A tryptophan sits on a strand of the preprotein translocase subunit SecB from Streptomyces, at a site where that strand runs beside helices bearing both greasy and charged side chains. This protein is our target, and we begin with a 93-residue minibinder.

Target sequence: MTRKQERAKQPIKGPELGTLIDNAELQDVVFLELHGARLGVDDVSKLPPPDGTTMKVWFRADSDQIQVRCRLELRTSEAQFRADAAAAFVITGELPTDEGVQAGFTQRIGVAVVYPYLREAVHDLARRLGVEPPILSLIAQSLEKLHTDTSSS

Starting binder: GKKKRRKLGDPVKLPVKLKPDGSANPLIFKLDTGDVFEIKVKLEGDFMIEIRTFKDKNGNEITAILRLKRNPNDPDEAEVEVELEIEEDDDDQ

The two are predicted to dock like this:
């Protein structure tokens, strides 16, 4: 009697994400944009109030690669900053088509790889501008906690 | 004291209609404190995560985590999953 293989019924989140992570190799982290500018009195009066910190994260899979891009934007009372970078991973297996796997890889691997580069870049821009470096650790903490909560269900 | 973080309810999934530039009508949130705020949404590509921080009336930091996915059956529609967290002063007194 031949044992029937039921791999197609396994949850996509857990085993597929773990396999994707095991098959991924970081190739590069590349900055796409770095911007820092002190705010003058005239500039501040013409701009809308800052909305706080925004980070946008994109996932793209093409051929045998995954790219995770993060763009961090923030404005303080003294300056505005933008840092935009992408990590490229070579994948030795199939690329993910499931949103849950894509989001999991992005949150657990992609952002964790790119975010330290963004933090360092903003800190360096702030020093070059002669302004107080902004504190960015809260975004990383939020993503770490979400990952811990969702993996055990 | 220290800061503590907690989730503000369960994640919410909702459909949004996309304009040709990828933007949608702002999402409006009401907190337990009565604070109301808007989050402008613009989807670039088929899938995007956006993390935003802002302050409520009491100075607490709110973090909104949005996962945006274009509907594969209707490119003019996306699903947005939103999760909110709050960071408060941990007053142990």
């Amino acid at each position: 009697m031949t044992r029937k293989q039921e791999r197609a019924k396994q949850p996509i989140k857990g085993p597929e994400l773990g396999t994707l992570i095991d098959n991924a190799e970081l190739q590069d982290v590349v900055f796409l944009e770095l911007h820092g500018a002190r705010l003058g009195v005239d500039d501040v009066s013409k701009l809308p109030p800052p909305d706080g910190t925004t980070m946008k994260v994109w996932f793209r899979a093409d051929s045998d690669q995954i790219q995770v891009r993060c763009r961090l934007e923030l404005r303080t009372s003294e300056a505005q900053f933008r840092a935009d970078a992408a990590a490229a991973f070579v994948i030795t297996g199939e690329l993910p088509t499931d949103e849950g796997v894509q989001a999991g890889f992005t949150q657990r691997i992609g952002v964790a790889v790119v975010y330290p580069y963004l933090r360092e870049a903003v800190h360096d821009l702030a020093r070059r501008l002669g302004v107080e470096p902004p504190i960015l650790s809260l975004i990383a903490q939020s993503l770490e906690k979400l990952h811990t909560d969702t993996s055990s269900s | 004291g220290k800061k503590k973080r907690r989730k503000l309810g369960d994640p919410v999934k909702l459909p949004v209609k996309l304009k040709p530039d990828g933007s949608a009508n702002p999402l409006i949130f009401k907190l337990d404190t009565g604070d109301v705020f808007e989050i402008k949404v613009k989807l670039e590509g088929d899938f995007m995560i956006e993390i935003r921080t802002f302050k409520d009336k009491n100075g607490n930091e709110i973090t909104a985590i949005l996962r945006l996915k274009r509907n594969p059956n209707d490119p003019d529609e996306a699903e947005v999953e939103v999760e909110l967290e709050i960071e408060e002063d941990d007053d142990d007194q």

The structures and outcomes that follow are a model's predictions, plausible but never checked by measurement.

That tryptophan is the target's W58. At the outset, the binder's fifth strand pairs with the strand carrying it, with binder I49, I51 and T53 making backbone hydrogen bonds to target V57, M55 and T53. Every mutation is in the binder, and each candidate is compared with the working design, the best one so far.

Q: Do R5F and T53V together improve binding, or are they a liability?

A: They improve predicted binding, and both enter the working design. On the first strand, position 5 trades a hydrogen bond to target S142 for packing against L138 and Q141. Valine at 53 keeps the backbone pairing, gives up threonine's additional hydrogen bond, and meets target L138 and I139. Covering these greasy helix residues plausibly helps, though we cannot divide the credit.

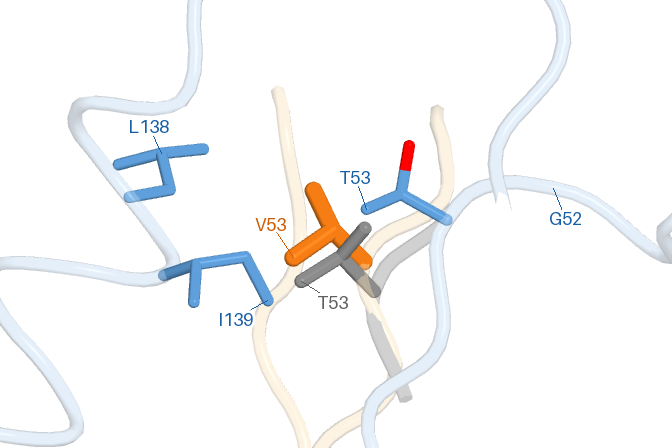
T53V near target T53, L138 and I139, with the old side chain gray, the new one orange and the target's residues blue. These views use one predicted model apiece and draw its polar contacts as dashes; a bond that most other predictions lack is treated as absent in the text.

Q: How would you rate F5E, E44M and E83D as a change to binding?

A: Neutral, most likely, so we keep none. Glutamate at 5 only grazes the target, methionine in the loop at 44 rests on target W58 without the former hydrogen bond, and the shorter acid at 83 loses its salt bridge to target K145. These contacts seem dispensable here, unless opposing effects cancel.

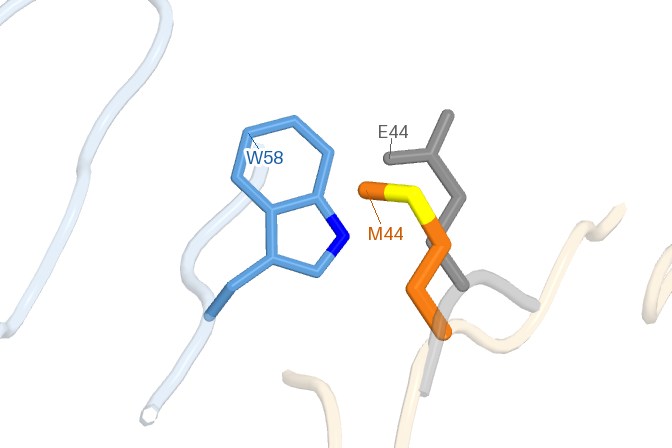
E44M beside target W58.

Q: What is the binding consequence of E50A?

A: Reduced binding is predicted, and E50 stays. This glutamate on the pairing strand lies against target K56, which alanine scarcely reaches. Neighbouring binder I51 also loses touch with target L143, suggesting that the longer side chain helps seat the strand.

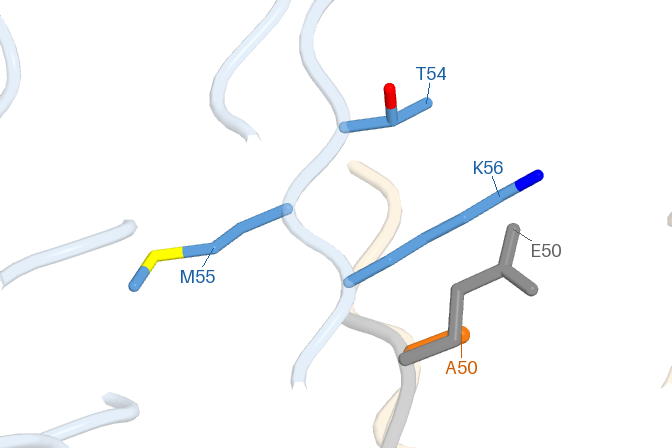
E50A with target T54, M55 and K56.

Q: Does F47W help binding or hinder it?

A: It helps, by prediction, and joins the working design. Phenylalanine near the start of the pairing strand touches target A103 and T106 on a helix. Tryptophan keeps those and also reaches target V57, W58 and F59, so its larger ring probably fills the space between helix and strand more completely.

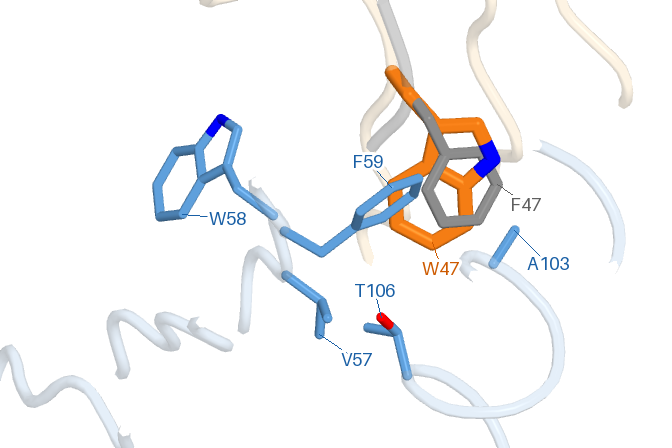
F47W among target V57, W58, F59, A103 and T106.

Q: What rating would you give I49A, I51V and E83K together?

A: Very harmful, most likely, and we discard them. The backbone pairing survives, but alanine at 49 loses side-chain packing on target V57 and Q107. Valine at 51 keeps isoleucine's partners with less bulk, and lysine at 83 gives up the salt bridge to target K145. Thinner packing and the reversed charge could each contribute.

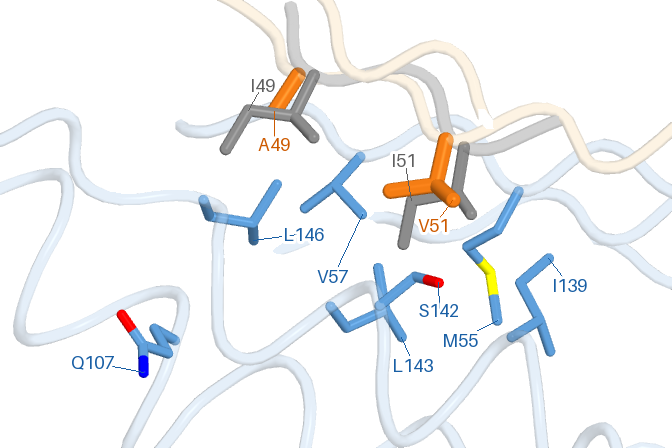
I51V and I49A with target M55, V57, Q107, I139, S142, L143 and L146.

Q: How would you sum up the effect of F5Q with I51F?

A: Binding is expected to fall, so neither is kept. Glutamine at 5 retains the packing and adds a hydrogen bond to target Q141. The ring at 51 leaves target I139 and S142 for M55 and L146, while binder I49 loses its packing on target V57. That rearrangement is the likelier culprit, although this pair cannot prove it.

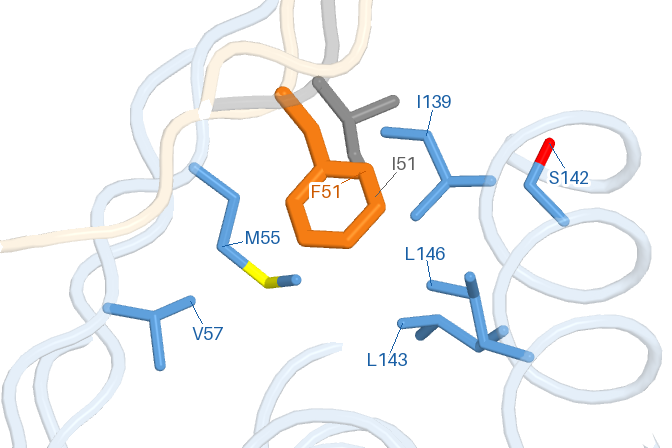
I51F among target M55, V57, I139, S142, L143 and L146.

Q: Is E85D an improvement or a liability?

A: Neither; it is predicted to be neutral, and E85 remains. Both acids form a salt bridge from the seventh strand to target K145, whose flexible side chain can presumably accommodate either length.

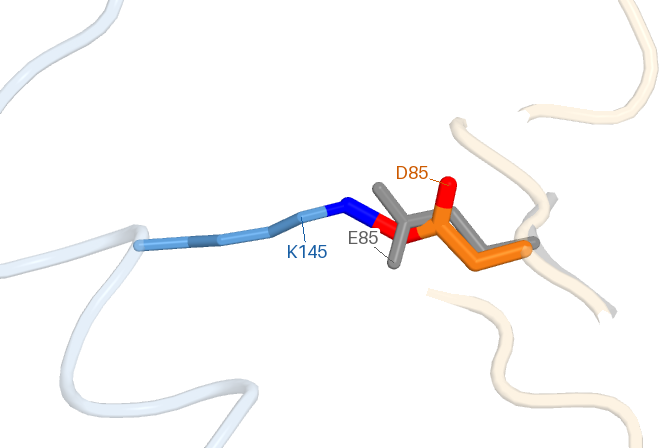
E85D beside target K145.

Q: How does R67M rate for binding?

A: Probably neutral, so the arginine stays. From the sixth strand it makes a hydrogen bond to target Q107 and a salt bridge to D149, whereas methionine just brushes Q107 and L146. Polar contacts often earn little when water can replace them, which may be the case here.

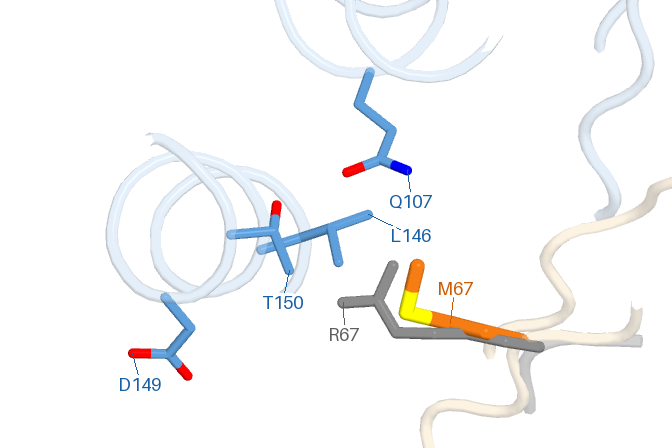
R67M near target Q107, L146, D149 and T150.

Q: What happens to binding with F5R, V12F and E61D?

A: Enhanced binding is predicted, and all three are carried forward. The restored arginine at 5 leaves target L138 and hydrogen-bonds to Q141. Position 12 makes no lasting target contact either way, and the acid at 61 still rests on target L138. Binder E44 also gains a hydrogen bond to target W58. The new bonds may help, but no single mutation can claim the gain.

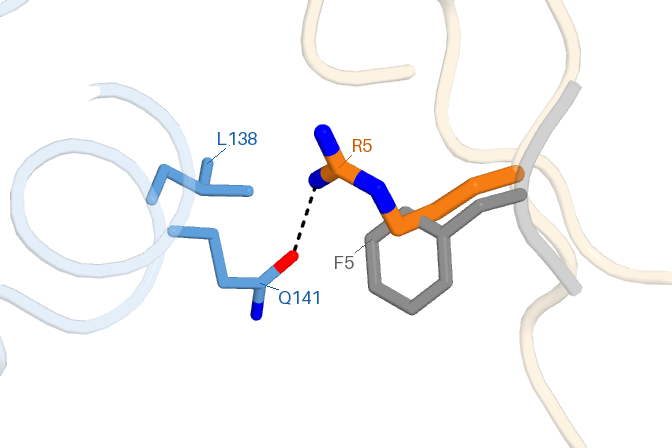
F5R beside target L138 and Q141.

Q: Do R5K, I49L and I51R strengthen binding or weaken it?

A: They are predicted to weaken it severely and are dropped. The model finds no reliable placement for the binder, so we have no new contacts to read. One reasonable suspicion is that arginine at 51 brings a charge to where isoleucine nestled against target I139 and L143, but the other two mutations may share the blame.

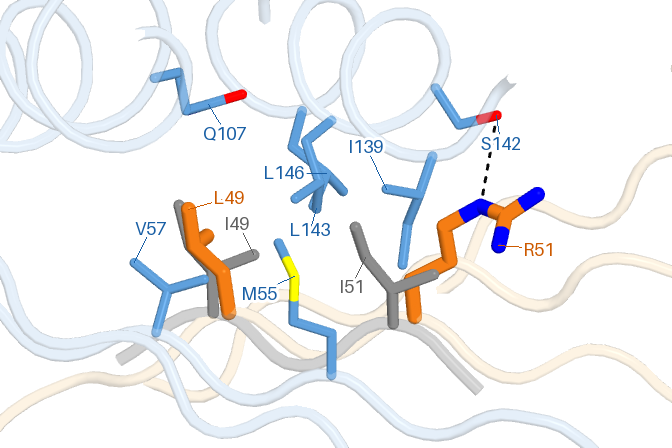
I51R and I49L with target M55, V57, Q107, I139, S142, L143 and L146.

Q: How would you judge T63F?

A: Harmful, most likely, and T63 is retained. Threonine on the sixth strand only skims target L138 and S142, and the ring gains no real packing. Meanwhile binder R5 loses its hydrogen bond to target Q141, and binder V53 its contact with target L138, so the added bulk may disturb its neighbours.

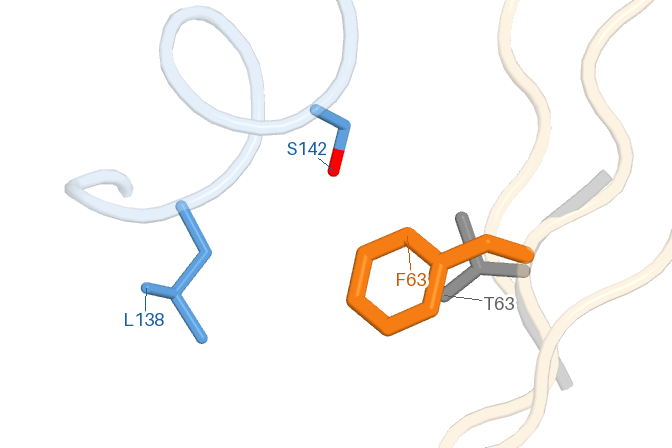
T63F near target L138 and S142.

Q: What do E44Q, F54Y and R67M together mean for binding?

A: A predicted reduction, so we leave them behind. Glutamine at 44 largely lets go of target W58, position 54 loses its faint touch on target D51, and methionine at 67 drops the hydrogen bond to target Q107. R67M alone was neutral earlier, which points tentatively to the other two or to the combination.

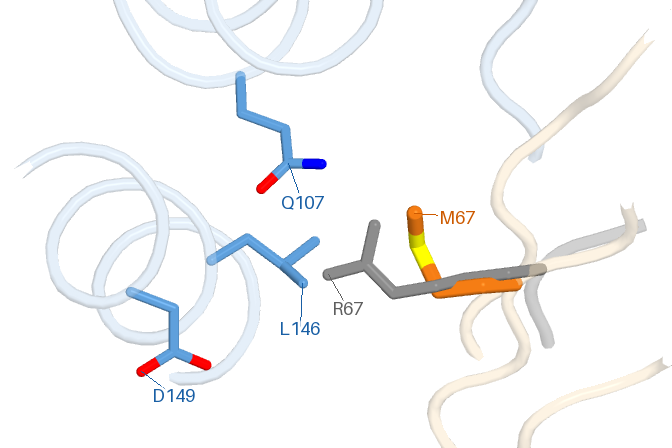
R67M near target Q107, L146 and D149.

Q: Are E44D and W47E an asset or a liability?

A: A serious liability, the model predicts, and neither is kept. Aspartate at 44 still holds on to target W58. Glutamate at 47, however, forfeits tryptophan's contacts with target F59, Q102, A103 and T106, and sets a negative charge near target E99. Lost packing plus repulsion probably explains much of the drop.

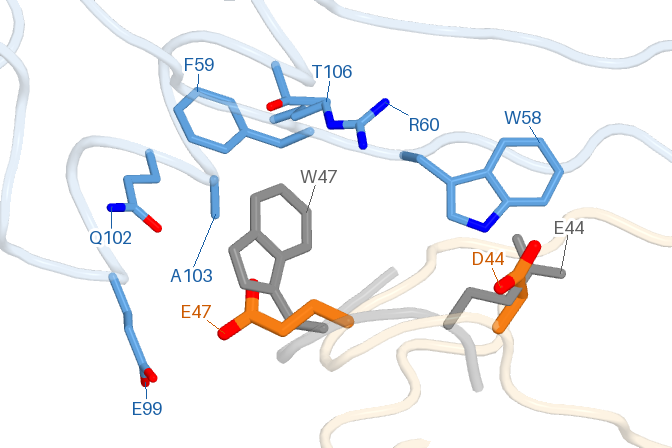
W47E and E44D with target W58, F59, E99, Q102, A103 and T106.

Q: How would you rate K30N with I49V?

A: Very harmful, in all likelihood, so the working design stands. Position 30, on the third strand, has no lasting target contact before or after. Valine at 49 preserves the backbone bond to target V57 but no longer packs on Q107, as with alanine earlier. Isoleucine's reach seems to matter, though an effect of K30N on the binder's own fold remains possible.

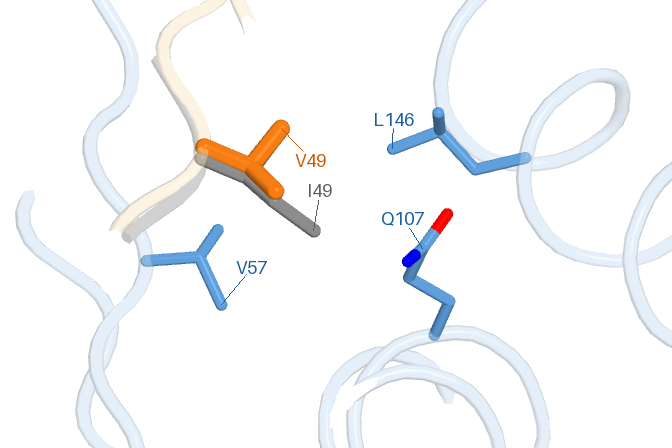
I49V with target V57, Q107 and L146.

Q: What is the consequence of I51F on its own?

A: Sharply reduced binding is predicted, and I51 stays. The ring again abandons target I139 and S142, this time lying against M55, V57, L143 and L146, and binder I65 loses contact with target L146. With the mutation isolated, we can infer that shape matters here as well as greasiness.

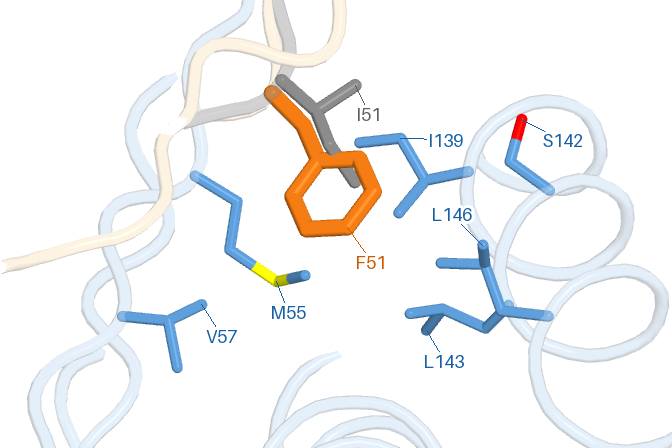
I51F among target M55, V57, I139, S142, L143 and L146.

Q: Do R5Y and F54I improve binding or detract from it?

A: They detract from predicted binding and are set aside. Tyrosine packs on target L138 and Q141 but lacks arginine's hydrogen bond, and isoleucine at 54 makes no steady contact. Binder E44 also loses its hydrogen bond to target W58. Those lost bonds may matter, but the contacts do not single out a cause.

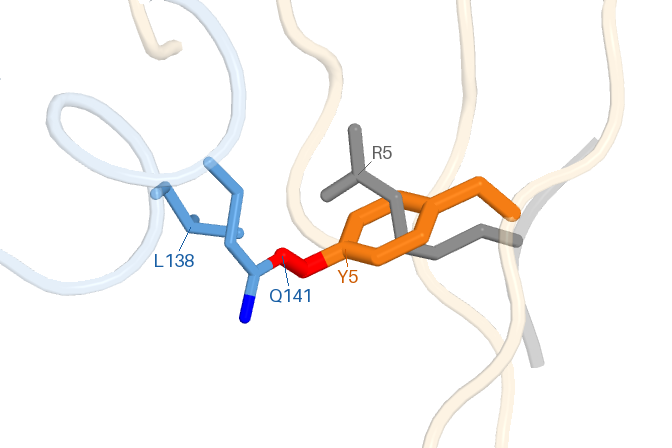
R5Y beside target L138 and Q141.

Q: What is your rating of E85M?

A: Neutral, most likely, and we keep the glutamate. Methionine replaces the salt bridge to target K145 with packing against that same lysine. Since aspartate was tolerated too, this position appears to need neither a particular length nor a charge.

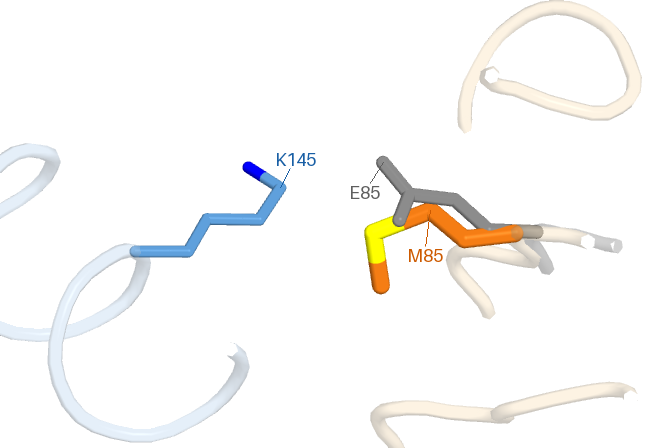
E85M beside target K145.

Q: How would you summarise binding with E83N?

A: Essentially unaltered in the prediction, so E83 remains. Asparagine on the seventh strand loses the packing and salt bridge with target K145, but also removes a negative charge near target D149. The two effects may offset each other, or both may be small.

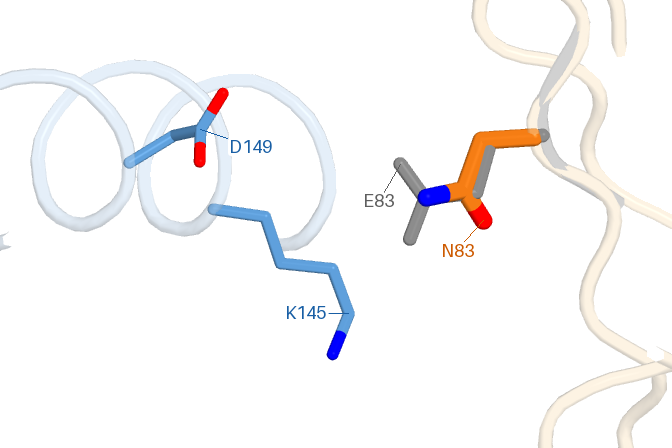
E83N near target K145 and D149.

The best design overall is the working design we now hold, which carries V12F, F47W, T53V and E61D, with position 5 back at its original arginine. It is predicted to bind far better than the start, and its modelled interface is confident.

Final binder: GKKKRRKLGDPFKLPVKLKPDGSANPLIFKLDTGDVFEIKVKLEGDWMIEIRVFKDKNGNDITAILRLKRNPNDPDEAEVEVELEIEEDDDDQ

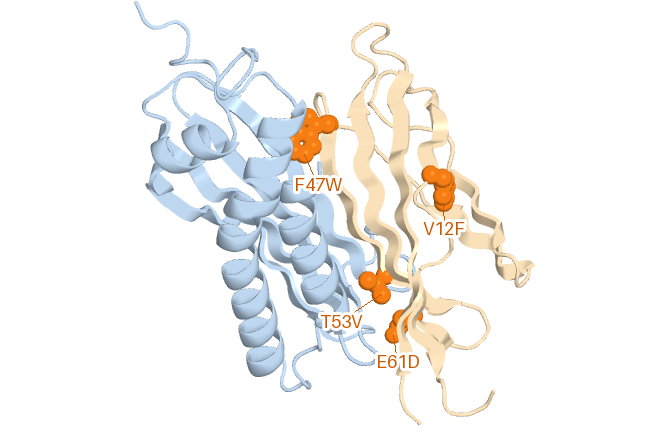
The whole final complex, with the target pale blue, the binder pale orange and the side chains that differ from the start as orange spheres.

So what does this target want? The predictions favor a binder strand that pairs with target T53, M55 and V57 and presents well-fitted side chains to the neighbouring helices. Binder position 47 does best with tryptophan, reaching target F59, A103 and T106. Isoleucine is favored at 49, against target Q107, and at 51, against target I139, S142 and L143. Position 50 prefers glutamate to alanine beside target K56, and valine suits 53 beside target L138, though it was never tried alone.

Around that core, the predictions are compatible with arginine at 5 bonding to target Q141 and glutamate at 44 against target W58. They are tolerant at 67, 83 and 85, where individual salt bridges seem to add little. They argue against a ring at 51 or 63 and against trimming 50. From combined mutations, they also caution against shortening 49, putting a charge at 51, or placing an acid at 47 beside target E99.